Side-chain chemistry of a nanobody against a Caballeronia glutaredoxin

The site on this glutaredoxin family protein, from an unclassified Caballeronia, posed a mixed chemical problem. Its largely helical surface set hydrophobic side chains and small alanines among aspartates and arginines, so a binder had to cover nonpolar ground while accommodating charges of both signs.

The target sequence was: MRADHAAHFVLYGRAWCHLCEDMRAELEPIAQRFGVAIEWIDIDDDPHLEARYNERVPVLMLDGVEVCEHRLDVDAVLAALASRRS

The starting nanobody (VHH) was: QVQLQESGGGLVQAGGSLRLSCAASGSIYNIYLAGWYRQAPGKEREFVATIIISGRTFYADSVKGRFTISRDNAKNTVYLQMNSLKPEDTAVYYCAVYDLPYGDFANIEEYWGQGTQVTVSS

Predicted complex (target, then binder):
Amino acid sequence: MRADHAAHFVLYGRAWCHLCEDMRAELEPIAQRFGVAIEWIDIDDDPHLEARYNERVPVLMLDGVEVCEHRLDVDAVLAALASRRS
Amino acid sequence: QVQLQESGGGLVQAGGSLRLSCAASGSIYNIYLAGWYRQAPGKEREFVATIIISGRTFYADSVKGRFTISRDNAKNTVYLQMNSLKPEDTAVYYCAVYDLPYGDFANIEEYWGQGTQVTVSS
């Protein structure tokens, strides 16, 4: 693994969001298995993020590419992780 | 425990076709995801295609429309049909599978084949 290249998830969500909590919990064991960090971002902390993601949360990104919204798509997550292997 | 054997590689002229096979043997429970990767001399291994147990497929942009991944679960075999081959497709092609023995993604198991050479001449 090169130091300037780190795969990581970004999960856009907000407080008191059960879908966001569900996606985060479902993602955790997969992220741990593949050694990929999860960055949680509360969209309500930034008006630009709130405007962009609002009703779409939770939104899951892997290295800046959207993987899924609202509910975890395990197939898409695993395919995205597999496509990043080099 | 699990062994993967790629076959079907060889030498072909540009515009031609090849069909790669990847047969899984041993103590395999449930191939959840299988994929093809390739590595050209002096380059990093790159993703080619993935197929999920559900039948969903994902392709690298460079092969979309030319390559088709498929699977035969009864034979524990994954295929890559490669059409309209180009010299830049020349590489060693590797199969990988992710086995899910207990339905638990924390314990997903990854296996790799030894590779099969594909050479596309102009």
């Amino acid at each position: 693994m090169r130091a300037d290249h780190a795969a990581h998830f970004v999960l856009y969500g907000r407080a008191w969001c059960h879908l966001c909590e569900d996606m985060r919990a479902e993602l955790e064991p997969i992220a741990q298995r593949f050694g990929v960090a999860i960055e949680w971002i509360d969209i309500d902390d930034d008006p630009h993020l709130e405007a962009r993601y609002n009703e779409r949360v939770p939104v899951l990104m892997l290295d800046g590419v959207e993987v899924c919204e609202h509910r975890l798509d395990v197939d898409a997550v695993l395919a995205a992780l597999a496509s990043r292997r080099s | 425990q699990v062994q993967l054997q790629e076959s079907g590689g060889g030498l072909v002229q540009a515009g031609g076709s090849l069909r790669l096979s990847c047969a899984a043997s041993g103590s395999i429970y449930n191939i959840y995801l299988a994929g093809w990767y390739r590595q050209a001399p002096g380059k990093e291994r790159e993703f080619v295609a993935t197929i999920i147990i559900s039948g969903r497929t994902f392709y690298a942009d460079s092969v979309k429309g030319r390559f088709t991944i498929s699977r035969d679960n009864a034979k524990n075999t994954v295929y890559l049909q490669m059409n309209s081959l180009k010299p830049e497709d020349t590489a060693v092609y590797y199969c990988a599978v992710y086995d899910l023995p207990y339905g638990d993604f924390a314990n997903i198991e990854e296996y790799w084949g030894q590779g099969t050479q594909v050479t596309v001449s102009s």

All structures and mutation effects were inferred from computational predictions, and none was measured. Residues are numbered sequentially along each chain, not by an antibody scheme. Each candidate was made from, and compared with, the best design so far, called the parent.

Given R56N, the model expected diminished binding. In the parent, Arg56 of CDR2 formed salt bridges with target Asp73 and Asp75. Asparagine is shorter and neutral, so it probably could not serve that acidic pair, and the candidate had no reliable placement on the target.

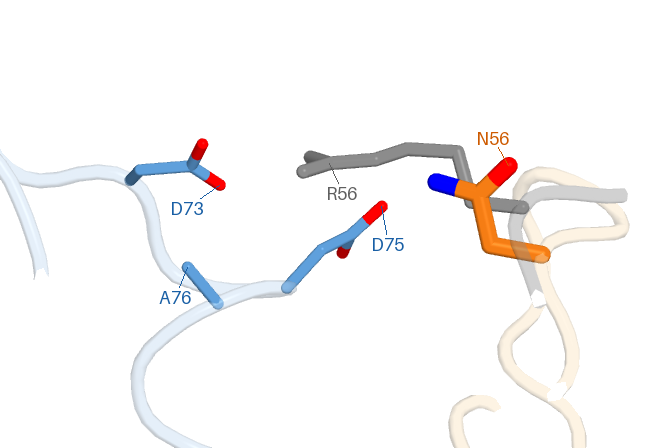
R56N is shown near target Asp73, Asp75 and Ala76, with the old side chain gray, the new one orange and target residues blue. Only one of the repeated predictions is pictured each time, with dashes for its possible hydrogen bonds; the text goes by what most predictions agree on, which may be fewer bonds.

For I52L, the predicted call was essentially no change in binding. Either isomer at this CDR2 position rested against target Asp75. Framework Arg45 gained a contact with target Ser86 to no evident benefit, and the parent was kept.

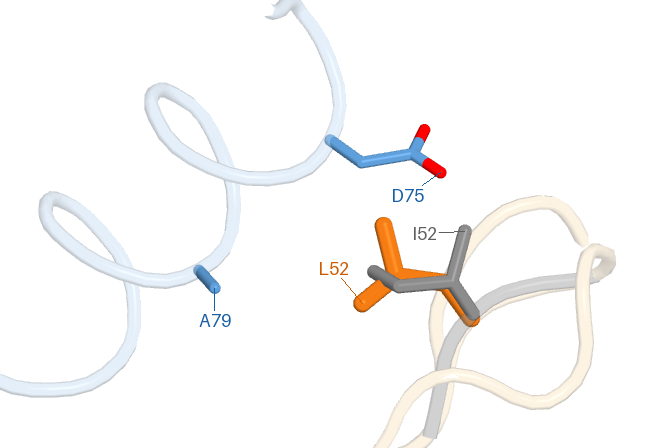
I52L is shown beside target Asp75 and Ala79.

Introduced together, L33Y, F105Y and I108A were a large setback for predicted binding. Leu33 of CDR1 had touched target Leu78, while in CDR3 Phe105 covered target Ile30, Val74 and Leu78, and Ile108 lay against target Arg33 and Phe34. Adding hydroxyls and trimming a side chain may have spoiled this largely nonpolar fit, but the pose was uncertain and no single mutation could be blamed.

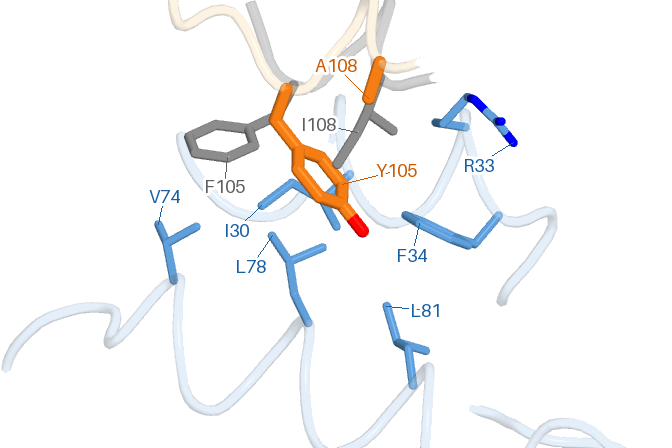
F105Y and I108A are laid onto the parent's pose near target Ile30, Arg33, Phe34, Val74 and Leu78.

With F58W, predicted affinity improved over the parent. Phe58 of CDR2 had contacted only target Ala79, whereas tryptophan spread across Asp75, Ala76 and Ala79, its broad ring plausibly suiting the low surface that alanines leave. Binder Arg45 and Thr50 gained contacts with target Ser86 and Ala79, respectively, although binder Arg56 lost its bridge to Asp75 and binder Phe105 its contact with Ile30. This candidate became the parent.

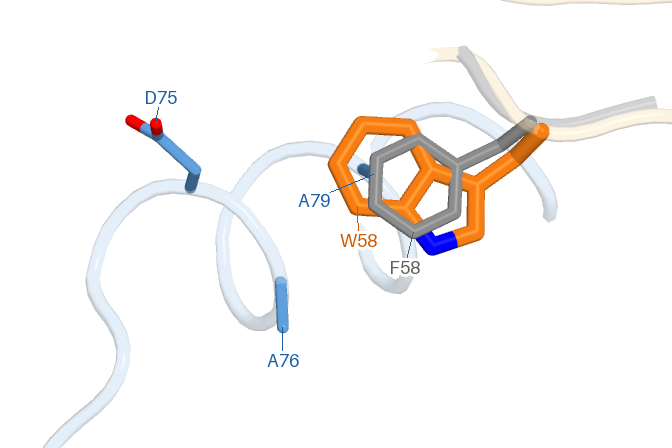
F58W is shown with target Asp75, Ala76 and Ala79.

Given I52P, the model expected improved binding. Proline met target Asp75 as isoleucine had, so the benefit may have come from its constraint on the CDR2 backbone. Binder Arg56 regained its bridge to Asp75, and framework Phe47 reached target Ala82. Against that, binder Tyr32 lost its hydrogen bond to Asp75 and binder Phe105 slipped off target Leu78. Pro52 was carried forward with Trp58.

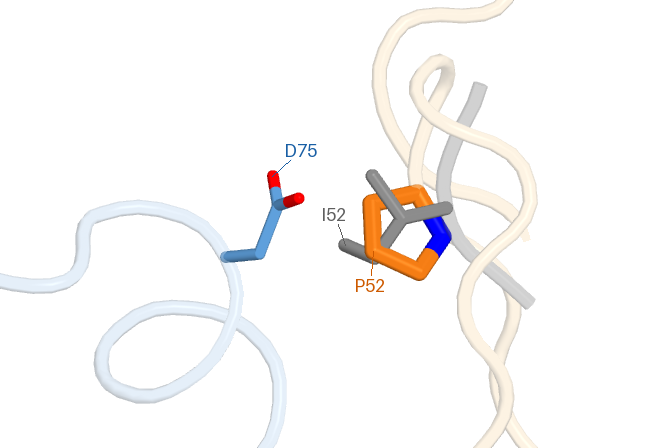
I52P is shown next to target Asp75.

For Y32T, L33M and R56H, the predicted call was greatly reduced binding. The parent's Tyr32 and Leu33 had both leaned on target Leu78, and its Arg56 had paired with target Asp73 and Asp75. The candidate altered nonpolar and ionic contacts at once, and no dependable complex emerged to show which mattered.

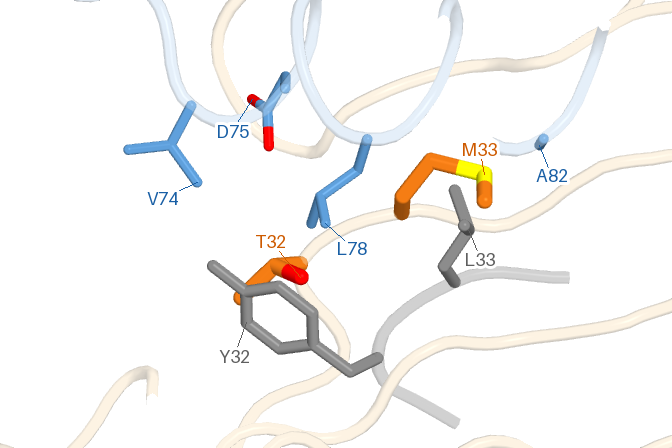
L33M and Y32T are shown near target Val74, Asp75, Leu78 and Ala82.

Introduced as a set, L33I, Y98R and E109Q were a severe setback for modelled binding. Binder Leu33 had contacted target Leu78, while in CDR3 Tyr98 lay against target Phe34 and Glu109 only grazed target Arg33. Adding a positive charge and removing a negative one may have been unfavorable near the target's arginines, but the candidate could not be placed with confidence.

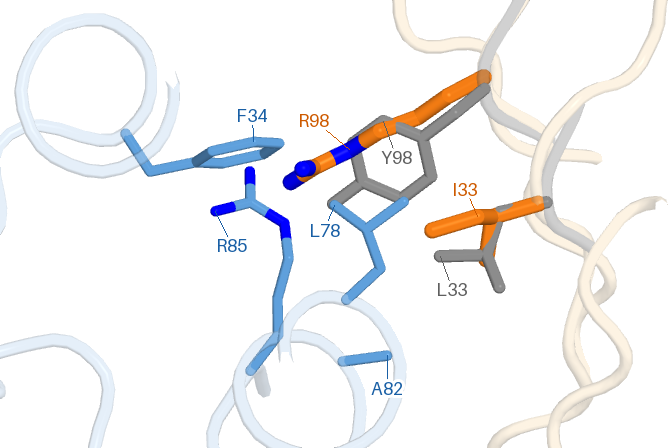
Y98R and L33I are laid onto the parent's pose near target Phe34, Leu78, Ala82 and Arg85.

With Y98H, F105Q and E110D, predicted affinity showed no real departure from the parent, which was retained. In CDR3, His98 still met target Phe34 and Asp110 preserved the salt bridge to target Arg85, but Gln105 left target Ile30 and Val74 and merely brushed Arg33. Binder Ile108 also lost its backbone hydrogen bond to Arg33. New contacts may have compensated, as binder Tyr32 and Leu33 reached target Phe34 and binder Pro52 reached target Leu78.

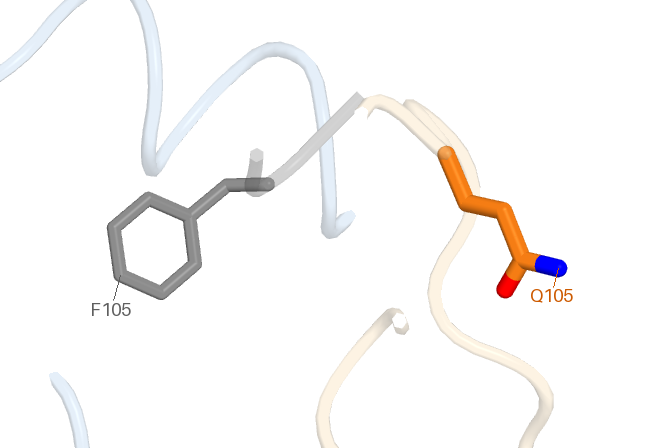
F105Q is shown with the parent laid onto the new pose and no target residue close enough to draw.

Given Y102G, the model expected binding to be about unaltered. Neither tyrosine nor glycine at this CDR3 position made a lasting contact with the target, which probably explains why a whole ring could go. The mutation was not carried forward.

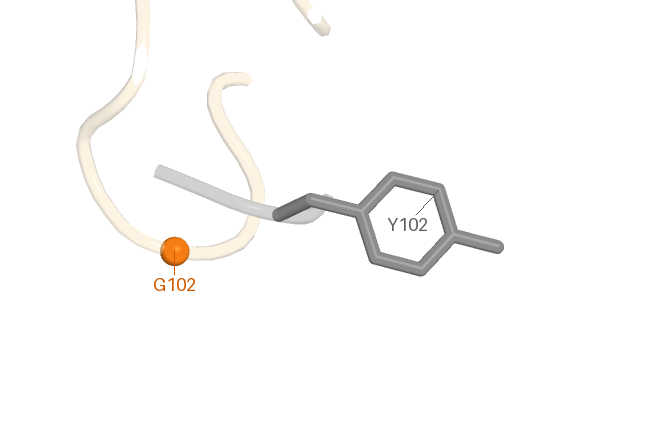
Y102G is shown with no target residue near enough to draw.

For R56H alone, the predicted call was sharply reduced binding. Histidine, shorter and mostly uncharged, held no consistent contact where arginine had bridged target Asp73 and Asp75, and framework Trp112 lost its contact with target Arg85. Like the asparagine result, this suggested a need for reach and positive charge. It also showed that R56H could have sufficed for the earlier loss alongside Y32T and L33M.

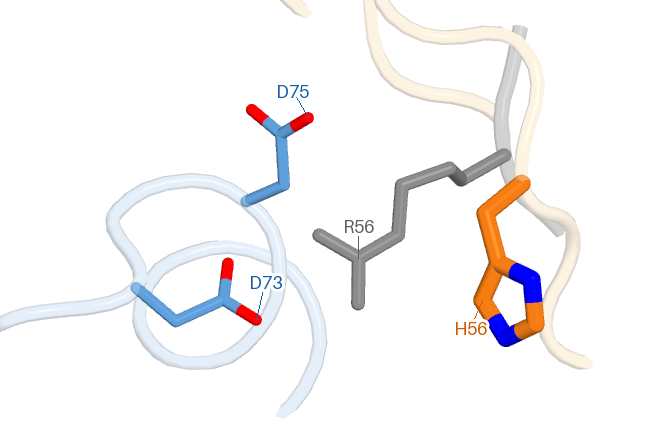
R56H is shown with target Asp73 and Asp75.

Introduced together, Y32E, Y98R and I108V were a setback for predicted binding. Binder Glu32 traded packing on target Leu78 for a salt bridge with target Arg33. Binder Arg98 still touched target Phe34 but brought its charge close to target Arg85. The smaller Val108 only skimmed Arg33, without the backbone hydrogen bond or the Phe34 contact, and binder Phe105 left target Ile30 and Val74. Repulsion and lost packing apparently outweighed the new ion pair.

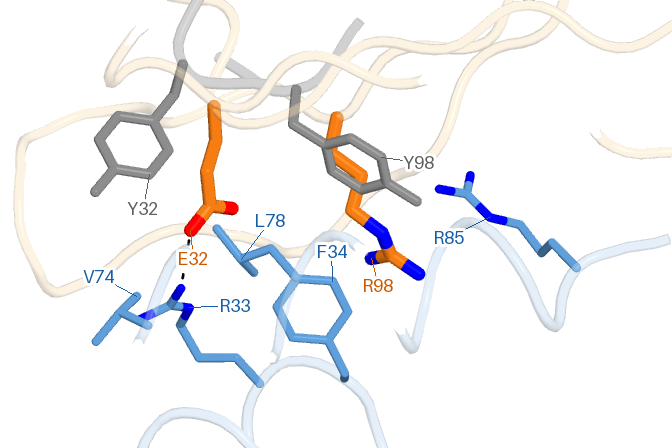
Y32E and Y98R are shown among target Arg33, Phe34, Val74, Leu78 and Arg85.

With I53K, S54G and I108L, predicted affinity rose above the parent's. In CDR2, Gly54 hydrogen-bonded to target Asp75 through its backbone, replacing serine's bond, and Lys53 lightly touched that aspartate where isoleucine had made no stable contact. Leu108 kept isoleucine's interactions with target Arg33 and Phe34. Binder Tyr32 settled against target Val74 and Asp75 and recovered its hydrogen bond, while binder Arg56 released Asp75 and kept Asp73. A better fit around Asp75 was a plausible cause, though no mutation was isolated. All three entered the parent.

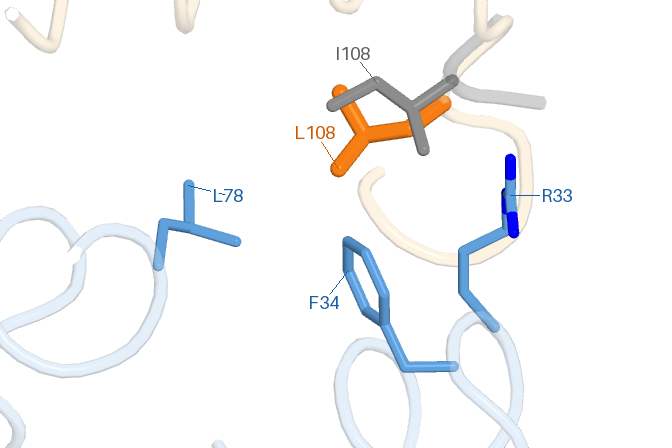
I108L is shown with target Arg33, Phe34 and Leu78.

Given R56D, W58L and F105W, the model expected greatly diminished binding. Aspartate put a negative charge where arginine had paired with target Asp73, leucine removed the broad ring over target Asp75, Ala76 and Ala79, and tryptophan added bulk where phenylalanine had fitted target Ile30, Val74 and Leu78. Any of these could have contributed, and no trustworthy pose was found.

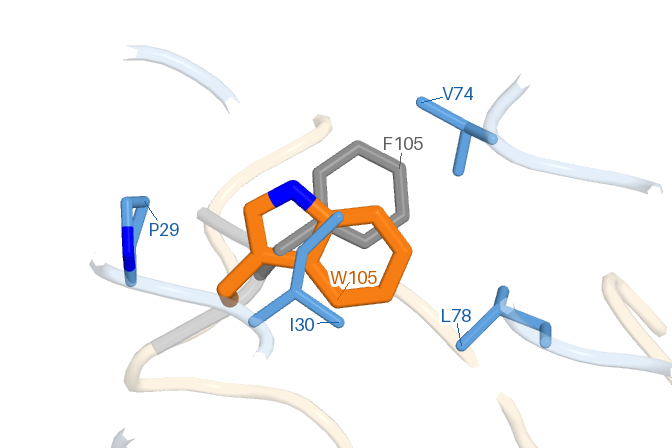
F105W is shown near target Pro29, Ile30, Val74 and Leu78.

For T50V, P52R and R56Y, the predicted call was much weaker binding. In the parent's CDR2, Thr50 touched target Ala79 and Ala82, Pro52 sat against target Asp75, and Arg56 bridged to target Asp73. Losing the charge at position 56 fitted the earlier pattern, and arginine may have crowded position 52, but the binding geometry was unresolved.

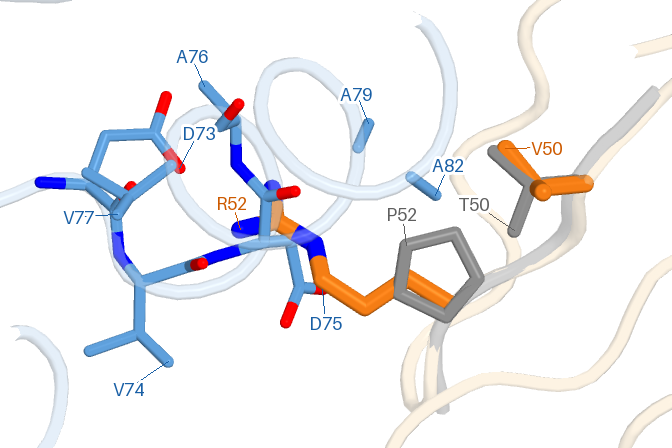
P52R and T50V are laid onto the parent's pose near target Asp73, Asp75, Ala79 and Ala82.

Introduced into the parent, P52L, K53I and G54S were a setback for computed binding. Leu52 touched target Leu78 as well as Asp75, the restored Ser54 hydrogen-bonded to Asp75, and Ile53 made no persistent contact. Binder Arg56 gained packing against Asp75, but binder Tyr32 lost its packing on target Val74 and Asp75, and binder Thr50 left target Ala82. Since Leu108 remained, the result suggested that Pro52, Lys53 and Gly54 mattered as a group, perhaps through loop shape.

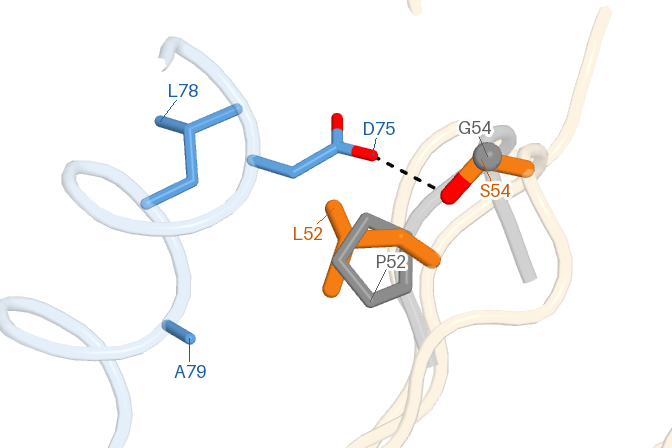
P52L and G54S are shown with target Asp75, Leu78 and Ala79.

With F105K, predicted affinity fell far below the parent's. Lysine still reached target Ile30 and Val74 but no longer Leu78. Binder Tyr32 lost its hold on target Asp75, and binder Leu108 its packing against target Arg33. Neutral glutamine had been tolerated here amid other mutations in an earlier parent, so the likely problem was a charge on the hydrophobic patch, beyond simple loss of the ring.

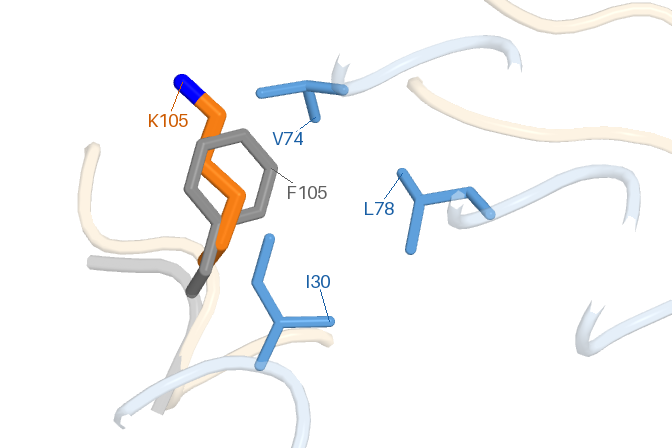
F105K is shown with target Ile30, Val74 and Leu78.

Given W58A, the model expected far weaker binding. A methyl group could hardly replace the ring that had spanned target Asp75, Ala76 and Ala79, and the candidate found no convincing orientation. Together with the gain from phenylalanine to tryptophan, this suggested that the position rewarded broad coverage.

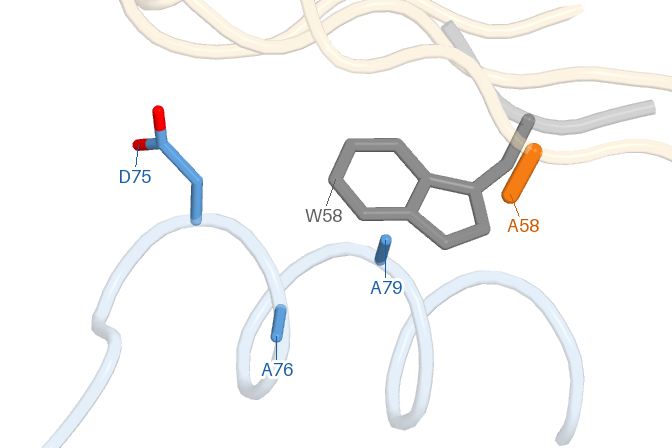
W58A is shown near target Asp75, Ala76 and Ala79.

The best design overall came from the I53K, S54G and I108L candidate, which also carried F58W and I52P. It had a confidently modelled interface and was predicted to bind far better than the start. Its sequence was: QVQLQESGGGLVQAGGSLRLSCAASGSIYNIYLAGWYRQAPGKEREFVATIPKGGRTWYADSVKGRFTISRDNAKNTVYLQMNSLKPEDTAVYYCAVYDLPYGDFANLEEYWGQGTQVTVSS

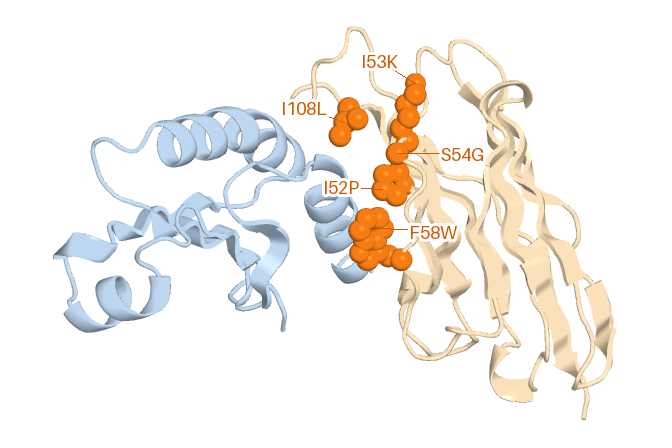
The whole final complex is shown with the target pale blue, the binder pale orange and the side chains that differ from the start as orange spheres.

On this target, the predictions favored a CDR2 with arginine at position 56 to reach target Asp73, and tryptophan at 58 to cover target Asp75, Ala76 and Ala79. They also favored Pro52 with Lys53 and Gly54 around target Asp75, though the last two were never tested separately. The target's hydrophobic patch of Ile30, Phe34, Val74 and Leu78 was best covered by aromatic or aliphatic side chains, namely binder Tyr32, Leu33, Tyr98, Phe105 and Leu108, with most of that evidence coming from combined mutations. Either acidic residue at binder position 110 paired with target Arg85, while position 102 appeared dispensable. The predictions argued against replacing Arg56, cutting back the ring at 58 or placing lysine at 105, and, less certainly, against a positive charge at 98 beside target Arg85.